Scientist: The surface this binder covers is the face of a helix and the edge of a neighbouring strand, on an OmpA/MotB domain protein from Yersiniaceae.

The target sequence is: MAKFSREQIQQQINAHFVREGVEKGIALTLAMRGADHYCDSANATVISSIAHAKTFLKSTKRIKGAPDIKRNQGRARR

The starting design, an 85-residue minibinder, is: SLLEAIETILREGKFNPNGSDVFERSNGGKTFRFNATTTKDGKTYPVRLYVSTSDGDTYIDASDLPDATERELRRRARRIVRYIQ

In silico complex, binder last:
């Protein structure tokens, strides 16, 4: 009846999605949802927690920061 | 503080924060998760917003939102990205 800690299960689920080619920021959000499921459910397994996390893939969206390309060209031009 | 500023941005869009978590990884940066709710036409929807301060990216995780509500959440997320950038 030993269970993984939240940190352990999150790392395992995150690694799974990264290996499947999921963008790493998205993979982390899915891993947090999977870890929630694992920790909140007495009968959850690693496999069932991954399956649960997958159901949120379509509803999880990245909002990228605007590029700050002007600062990297920081030589002054008047 | 950072957490208060992000929660204020969410409230401006009528998303009511009800907790946040920080997740640190030995091989990555910090990610903050903001849990919130919003209500439209008497229905309450959970939303989760993830902010990576080291990467300057934000992720939203919300299912079955009305279209206008989802657009507002995206607007709030973009405002948060600008704040942390």
């Amino acid at each position: 009846m030993a269970k993984f800690s939240r940190e352990q299960i999150q790392q395992q689920i995150n690694a799974h999605f990264v290996r499947e080619g999921v963008e790493k920021g998205i993979a982390l959000t899915l891993a947090m949802r999977g870890a929630d499921h694992y920790c909140d459910s007495a009968n959850a397994t690693v496999i069932s927690s991954i399956a649960h996390a997958k159901t949120f893939l379509k509803s999880t969206k990245r909002i990228k920061g605007a590029p700050d390309i002007k600062r990297n060209q920081g030589r002054a031009r008047r | 503080s950072l957490l208060e500023a992000i929660e204020t941005i969410l409230r401006e869009g009528k998303f009511n924060p009800n907790g946040s978590d920080v997740f640190e990884r030995s091989n990555g940066g910090k990610t903050f998760r903001f849990n919130a709710t919003t209500t439209k036409d008497g229905k309450t929807y959970p939303v989760r917003l993830y902010v990576s301060t080291s990467d300057g990216d934000t992720y939203i995780d919300a299912s079955d939102l009305p279209d206008a509500t989802e657009r507002e959440l995206r607007r709030r997320a973009r405002r948060i990205v600008r704040y942390i950038q």

How does it sit?

Colleague: The binder's sheet lies across the target helix, its fourth strand pairs with the target strand, and its second helix covers target I63. Every structure and effect on binding here is computed rather than measured.

Scientist: The first step mutates the binder with I60→E/V81→E. What happens?

Colleague: Binding is predicted to weaken greatly, with no reliable placement of the binder. Binder I60 paired its backbone with target K61, and V81, in the second helix, rested on target G65. Putting charges into hydrophobic positions may disrupt this edge, though either mutation could be responsible.

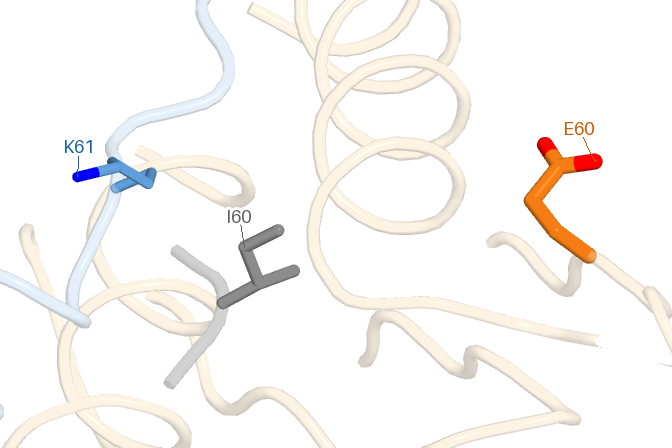
I60→E laid onto the earlier pose near target K61, with the old side chain gray, the new one orange and target residues blue. These views use one predicted model apiece and draw its polar contacts as dashes; the text follows the consensus of the predictions, so the two can differ.

Scientist: What about Y59→W, in the fourth strand?

Colleague: It is predicted to be very harmful. Tyrosine hydrogen-bonds to target E23 and packs against target G25, I26, T29 and R62. Tryptophan keeps all that and adds target K61, which binder R74 now also approaches. That repulsion or the larger ring might matter, but the contacts don't explain so large a loss.

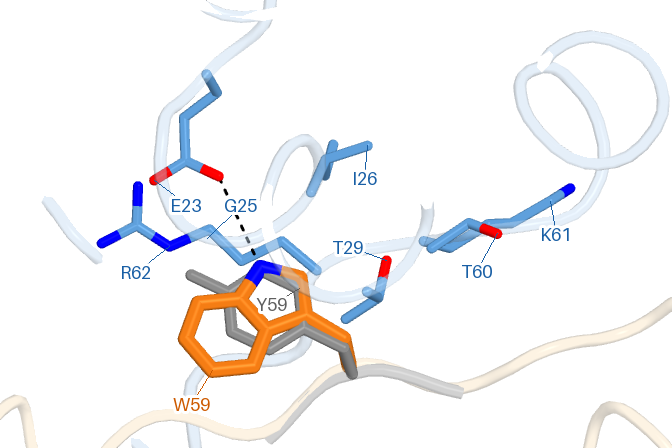
Y59→W among target E23, G25, I26, T29, K61 and R62.

Scientist: And Y50→T, in the third strand?

Colleague: That is predicted to weaken binding. The ring covered target T29 and M32, whereas threonine reaches only M32. Binder R48 gains a salt bridge to target D36, but binder A62 and S63 lose their hydrogen bonds to target S59. The ring probably helps seat the sheet on the helix.

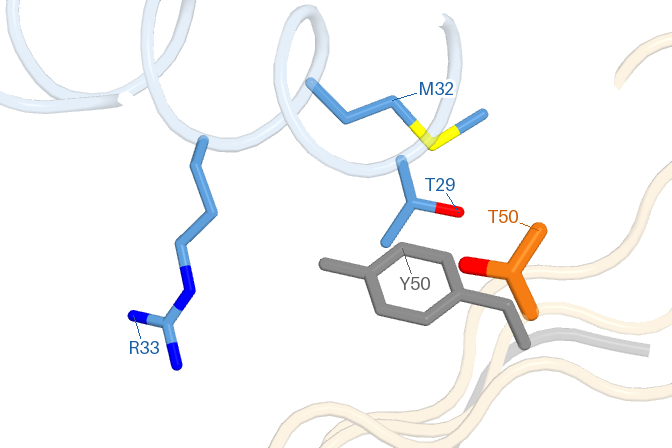
Y50→T beside target T29, M32 and R33.

Scientist: How does R74→E fare, in the second helix?

Colleague: It is predicted to be harmless, with no real gain. Arginine lay against target K61 and I63. Glutamate instead forms a salt bridge with K61, as does binder E70, while binder F23 leaves target R6. The new charge pairs may merely offset the lost packing. Binder R74 stays.

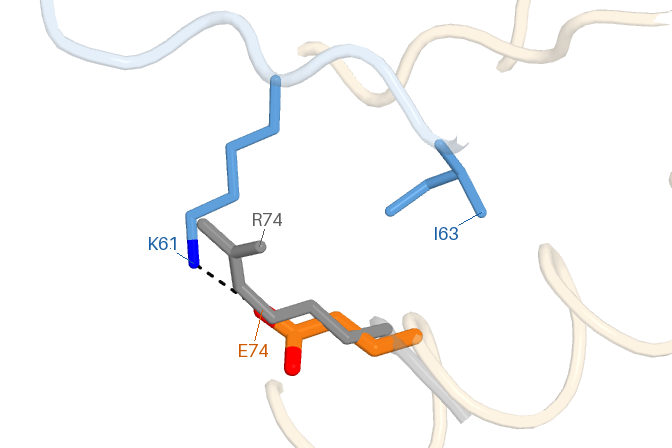
R74→E near target K61 and I63.

Scientist: What comes of R25→K/R48→E/R74→H?

Colleague: Predicted binding weakens sharply, and no dependable complex emerges. Binder R25, in the first strand, grazed target L28. Binder R48, in the third, lay against the like-charged target R33, and binder R74 touched target K61 and I63. Glutamate opposite arginine looks attractive, but its effect can't be separated from the others.

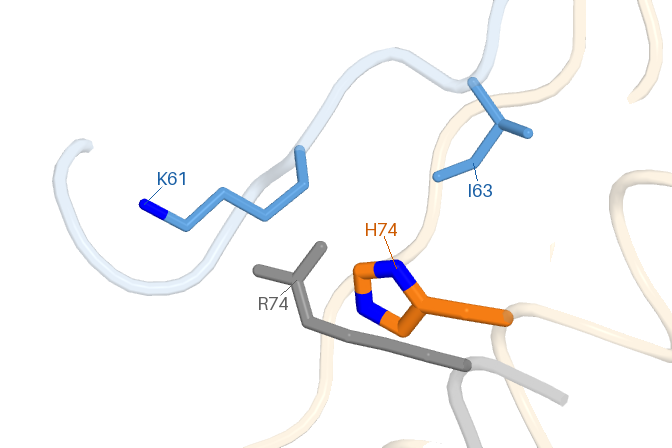
R74→H near target K61 and I63.

Scientist: Next is R25→Y/D61→A.

Colleague: The pair is predicted to be very harmful. The tyrosine hydrogen-bonds to target Q10 and packs on Q10 and L28. In the fourth strand, though, alanine gives up the aspartate's salt bridge to target R33. The binder shifts, and its S63 loses the bond to target S59. The missing bridge is a plausible cause, although it isn't isolated.

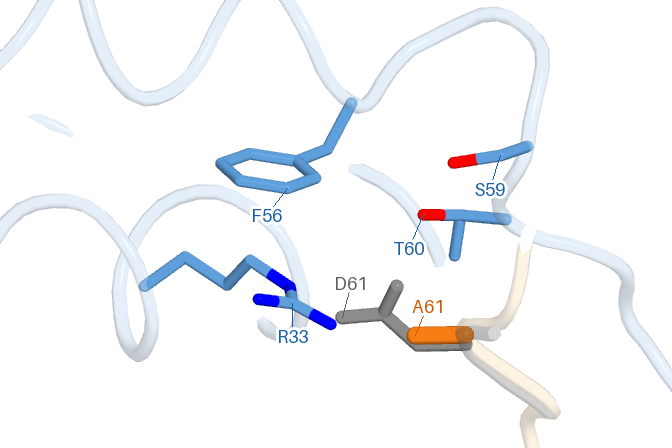
D61→A near target R33, F56, S59 and T60.

Scientist: What does R48→Q/T58→D do?

Colleague: It is predicted to weaken binding severely, leaving the pose uncertain. Glutamine removes a positive charge beside target R33, while aspartate replaces the threonine whose backbone bonded to target I63. Aspartate generally suits strands poorly, so it may upset that pairing, but the glutamine could contribute too.

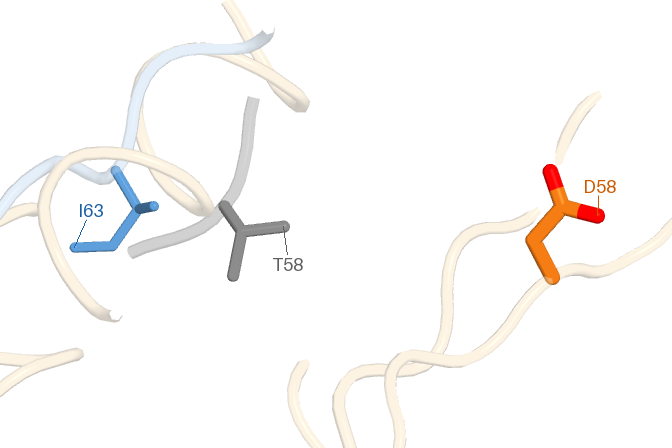
T58→D laid onto the earlier pose beside target I63.

Scientist: And D61→E/A68→S?

Colleague: These are predicted to strengthen binding. Glutamate keeps the salt bridge to target R33 and, being a carbon longer, also packs against target F56. Position 68, in the binder's second helix, has no lasting target contact either way, so glutamate is the likelier cause. Although binder R33 now sits near target R33, this becomes the running best, and both mutations carry forward.

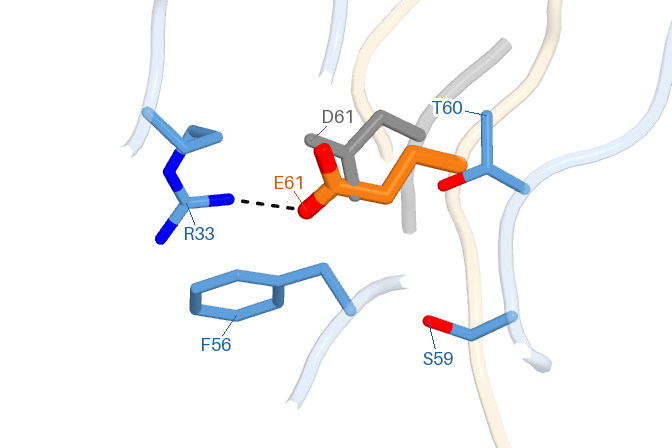
D61→E with target R33, F56, S59 and T60.

Scientist: From there, what about F23→D/E61→Y?

Colleague: A large loss of binding is predicted. Binder F23, in the first strand, packed against target R6 and M32, while aspartate makes no lasting contact. The binder adopts a different pose, with the tyrosine hydrogen-bonding to target E23 and R62, and the bridge to target R33 is gone. Giving up both original interactions probably unseats it.

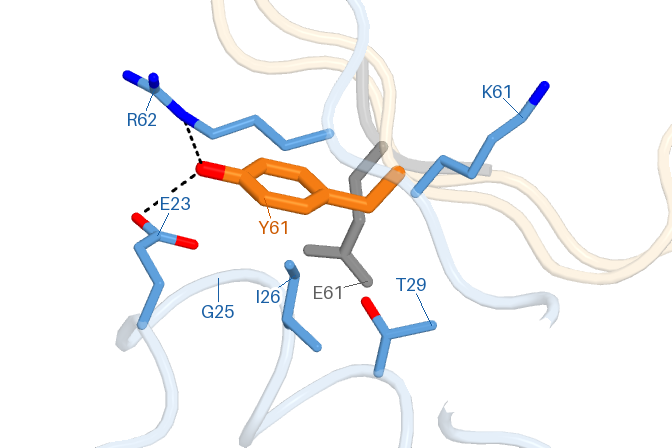
E61→Y with the old binder laid onto the new pose, near target E23, G25, I26 and R62.

Scientist: What happens with F23→A by itself?

Colleague: That is predicted to be helpful. Alanine gives up target R6, keeps M32 and picks up L28. Target M32 also trades its contact with binder T31 for one with binder R33. A small side chain may let the sheet settle more comfortably against the helix. The running best now includes A23.

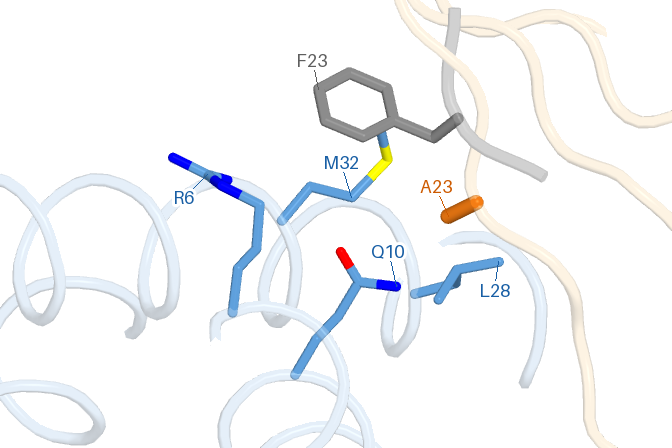
F23→A facing target R6, Q10, L28 and M32.

Scientist: How about R48→M/A62→F/R78→K?

Colleague: Predicted binding is essentially unchanged. Methionine lies against target R33 without arginine's repulsion. Phenylalanine, in the loop after the fourth strand, retains the backbone bond to target S59, and lysine, in the second helix, only brushes target I63, much as arginine did. Even with a new salt bridge from binder D55 to target K24, nothing carries forward.

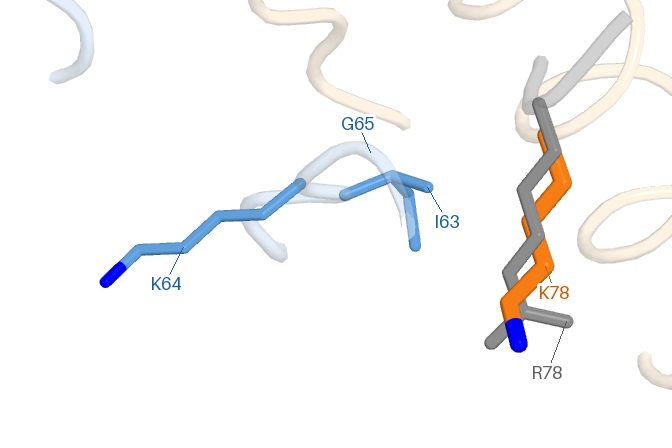
R78→K near target I63, K64 and G65.

Scientist: And R33→M/Y50→E in the binder's sheet?

Colleague: They are predicted to be very harmful, and the model finds no convincing arrangement. Binder R33, in the second strand, sat near target R6 and R33, but it also packed on target M32 and bridged to D36. Methionine can't form that bridge, and glutamate replaces the ring over target T29 and M32 with a charge. Either loss could matter.

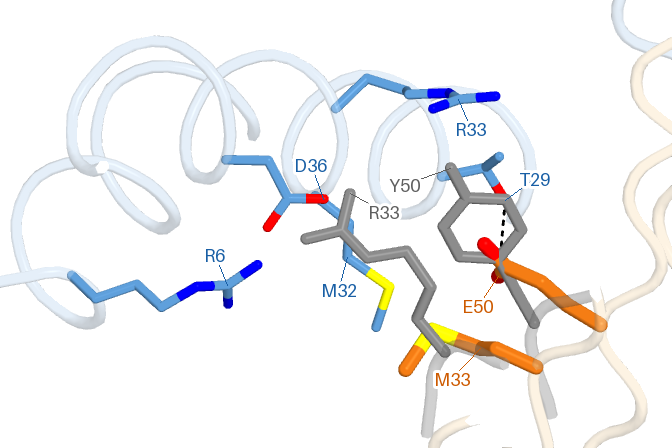
R33→M and Y50→E opposite target R6, T29, M32, R33 and D36.

Scientist: What follows from Y59→T/R78→Y?

Colleague: Binding is predicted to weaken a great deal. Threonine retains only target T29, losing the hydrogen bond to E23 and the packing on G25, I26 and R62. The new tyrosine at 78 reaches target P67. Together with the tryptophan result, this suggests tyrosine is a particular fit at 59, although the second mutation clouds the comparison.

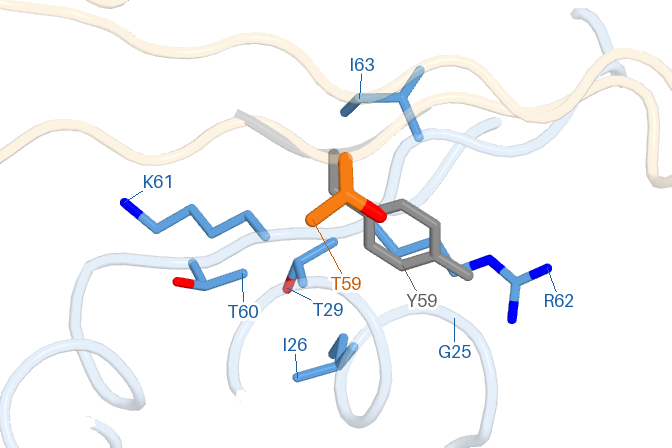
Y59→T near target G25, I26, T29 and R62.

Scientist: The next step is L3→E/R25→L/I84→V.

Colleague: It is predicted to strengthen binding. Binder R25 touched target L28 but sat near the positive K24 of the target. Leucine removes that repulsion and packs against target Q11, N14 and L28. Positions 3 and 84, in the binder's helices, make no lasting target contact, so leucine probably accounts for the gain. All three join the running best.

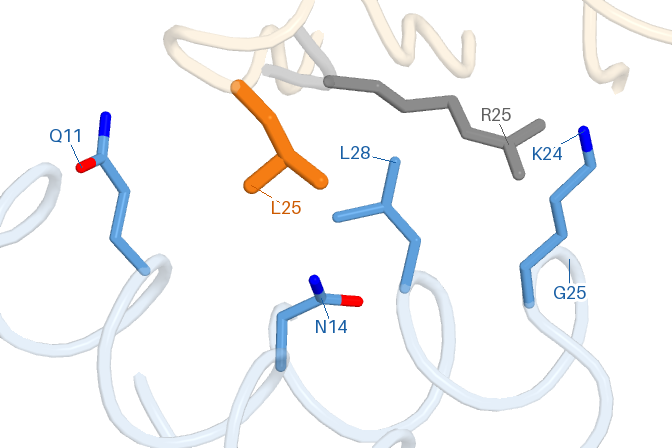
R25→L among target Q11, N14, K24 and L28.

Scientist: What does A23→M do on that background?

Colleague: The mutation is predicted to be harmful. Methionine keeps target L28 and M32 and adds Q10, but binder L25 loses target Q11 and N14, and binder T31 loses target L28. As with phenylalanine, bulk here seems to keep the sheet from its preferred fit.

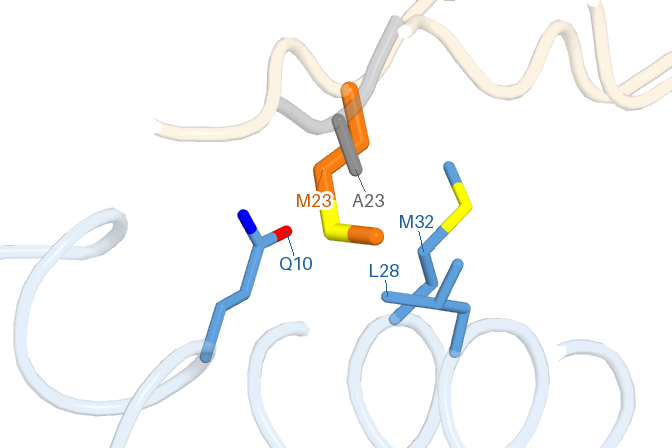
A23→M facing target Q10, L28 and M32.

Scientist: And D57→L/S63→A/A77→V?

Colleague: Together they are predicted to weaken binding markedly. Leucine, in the fourth strand, still touches target R62 but loses the aspartate's salt bridge. Loop position 63 skims target S59 as before, and valine, like alanine, packs on target I63. The binder shifts, pulling its A23 off target L28 and its L25 off target Q11 and N14. The lost bridge or crowding by valine could be responsible.

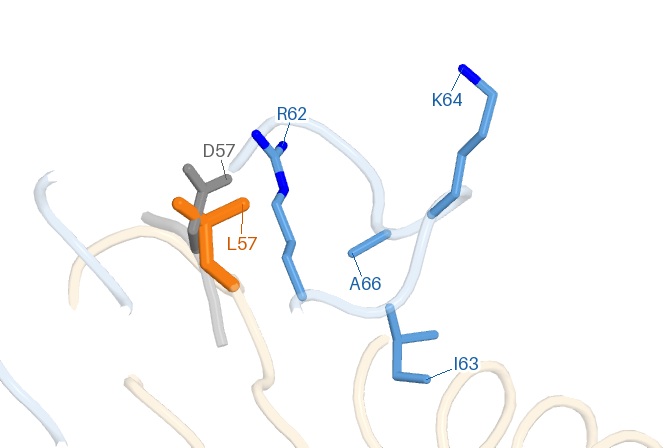
D57→L beside target R62, I63 and K64.

Scientist: What about Y50→M/I60→L/V81→I?

Colleague: Although they look conservative, they are predicted to be very harmful. Methionine keeps target T29 and M32 and adds L28, leucine preserves the contacts with target K61 and I63, and isoleucine keeps target G65 but loses I63. Binder R48 gains a bridge to target D36, yet binder A23 and L25 lose the same contacts as in the previous step. Shape seems to matter beyond hydrophobicity, though no single mutation can be blamed.

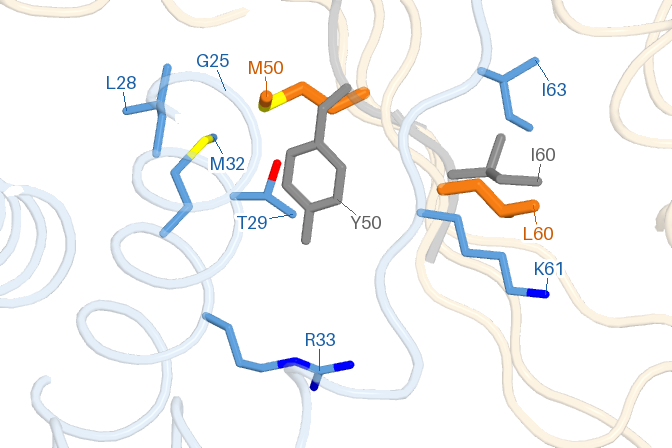
I60→L and Y50→M near target L28, T29, M32, K61 and I63.

Scientist: Which design comes out best overall?

Colleague: The one carrying L3→E/F23→A/R25→L/D61→E/A68→S/I84→V. It is predicted to bind far more strongly than the start, and its interface is modelled with confidence.

Its sequence is: SLEEAIETILREGKFNPNGSDVAELSNGGKTFRFNATTTKDGKTYPVRLYVSTSDGDTYIEASDLPDSTERELRRRARRIVRYVQ

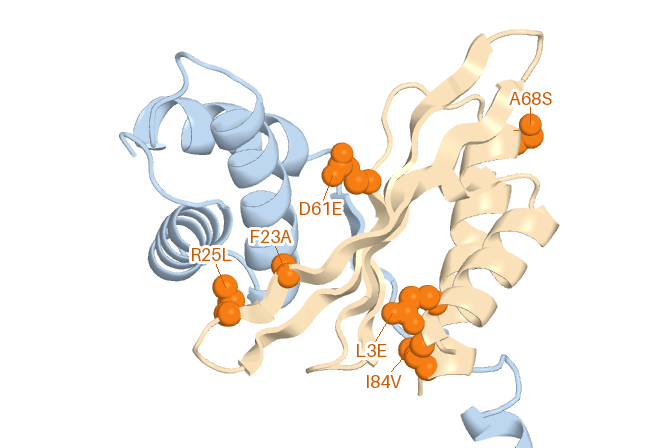
The final complex, with the target pale blue, the binder pale orange and side chains that differ from the start as orange spheres.

Scientist: So what does this target want from a binder?

Colleague: The predictions favor a paired strand edge, with the backbone of binder T58, I60 and A62 bonded to target I63, K61 and S59. Binder I60, A77 and V81 supply compact hydrophobic side chains around target I63.

Against the target helix, they favor tyrosines at binder 50 and 59, a small residue at 23 facing target L28 and M32, and leucine at 25. The favored designs also keep complementary charges: binder E61 with target R33, binder D57 with target R62, and binder R33 with target D36. Evidence for those charges and for L25 comes only from combined mutations.

The predictions argue against bulk at binder 23, resizing either tyrosine, and probably acids at 58, 60 or 81. Binder positions 48, 62, 74 and 78 tolerate some substitutions without a predicted gain. An added contact is no guarantee of improvement, especially when neighbouring residues lose theirs.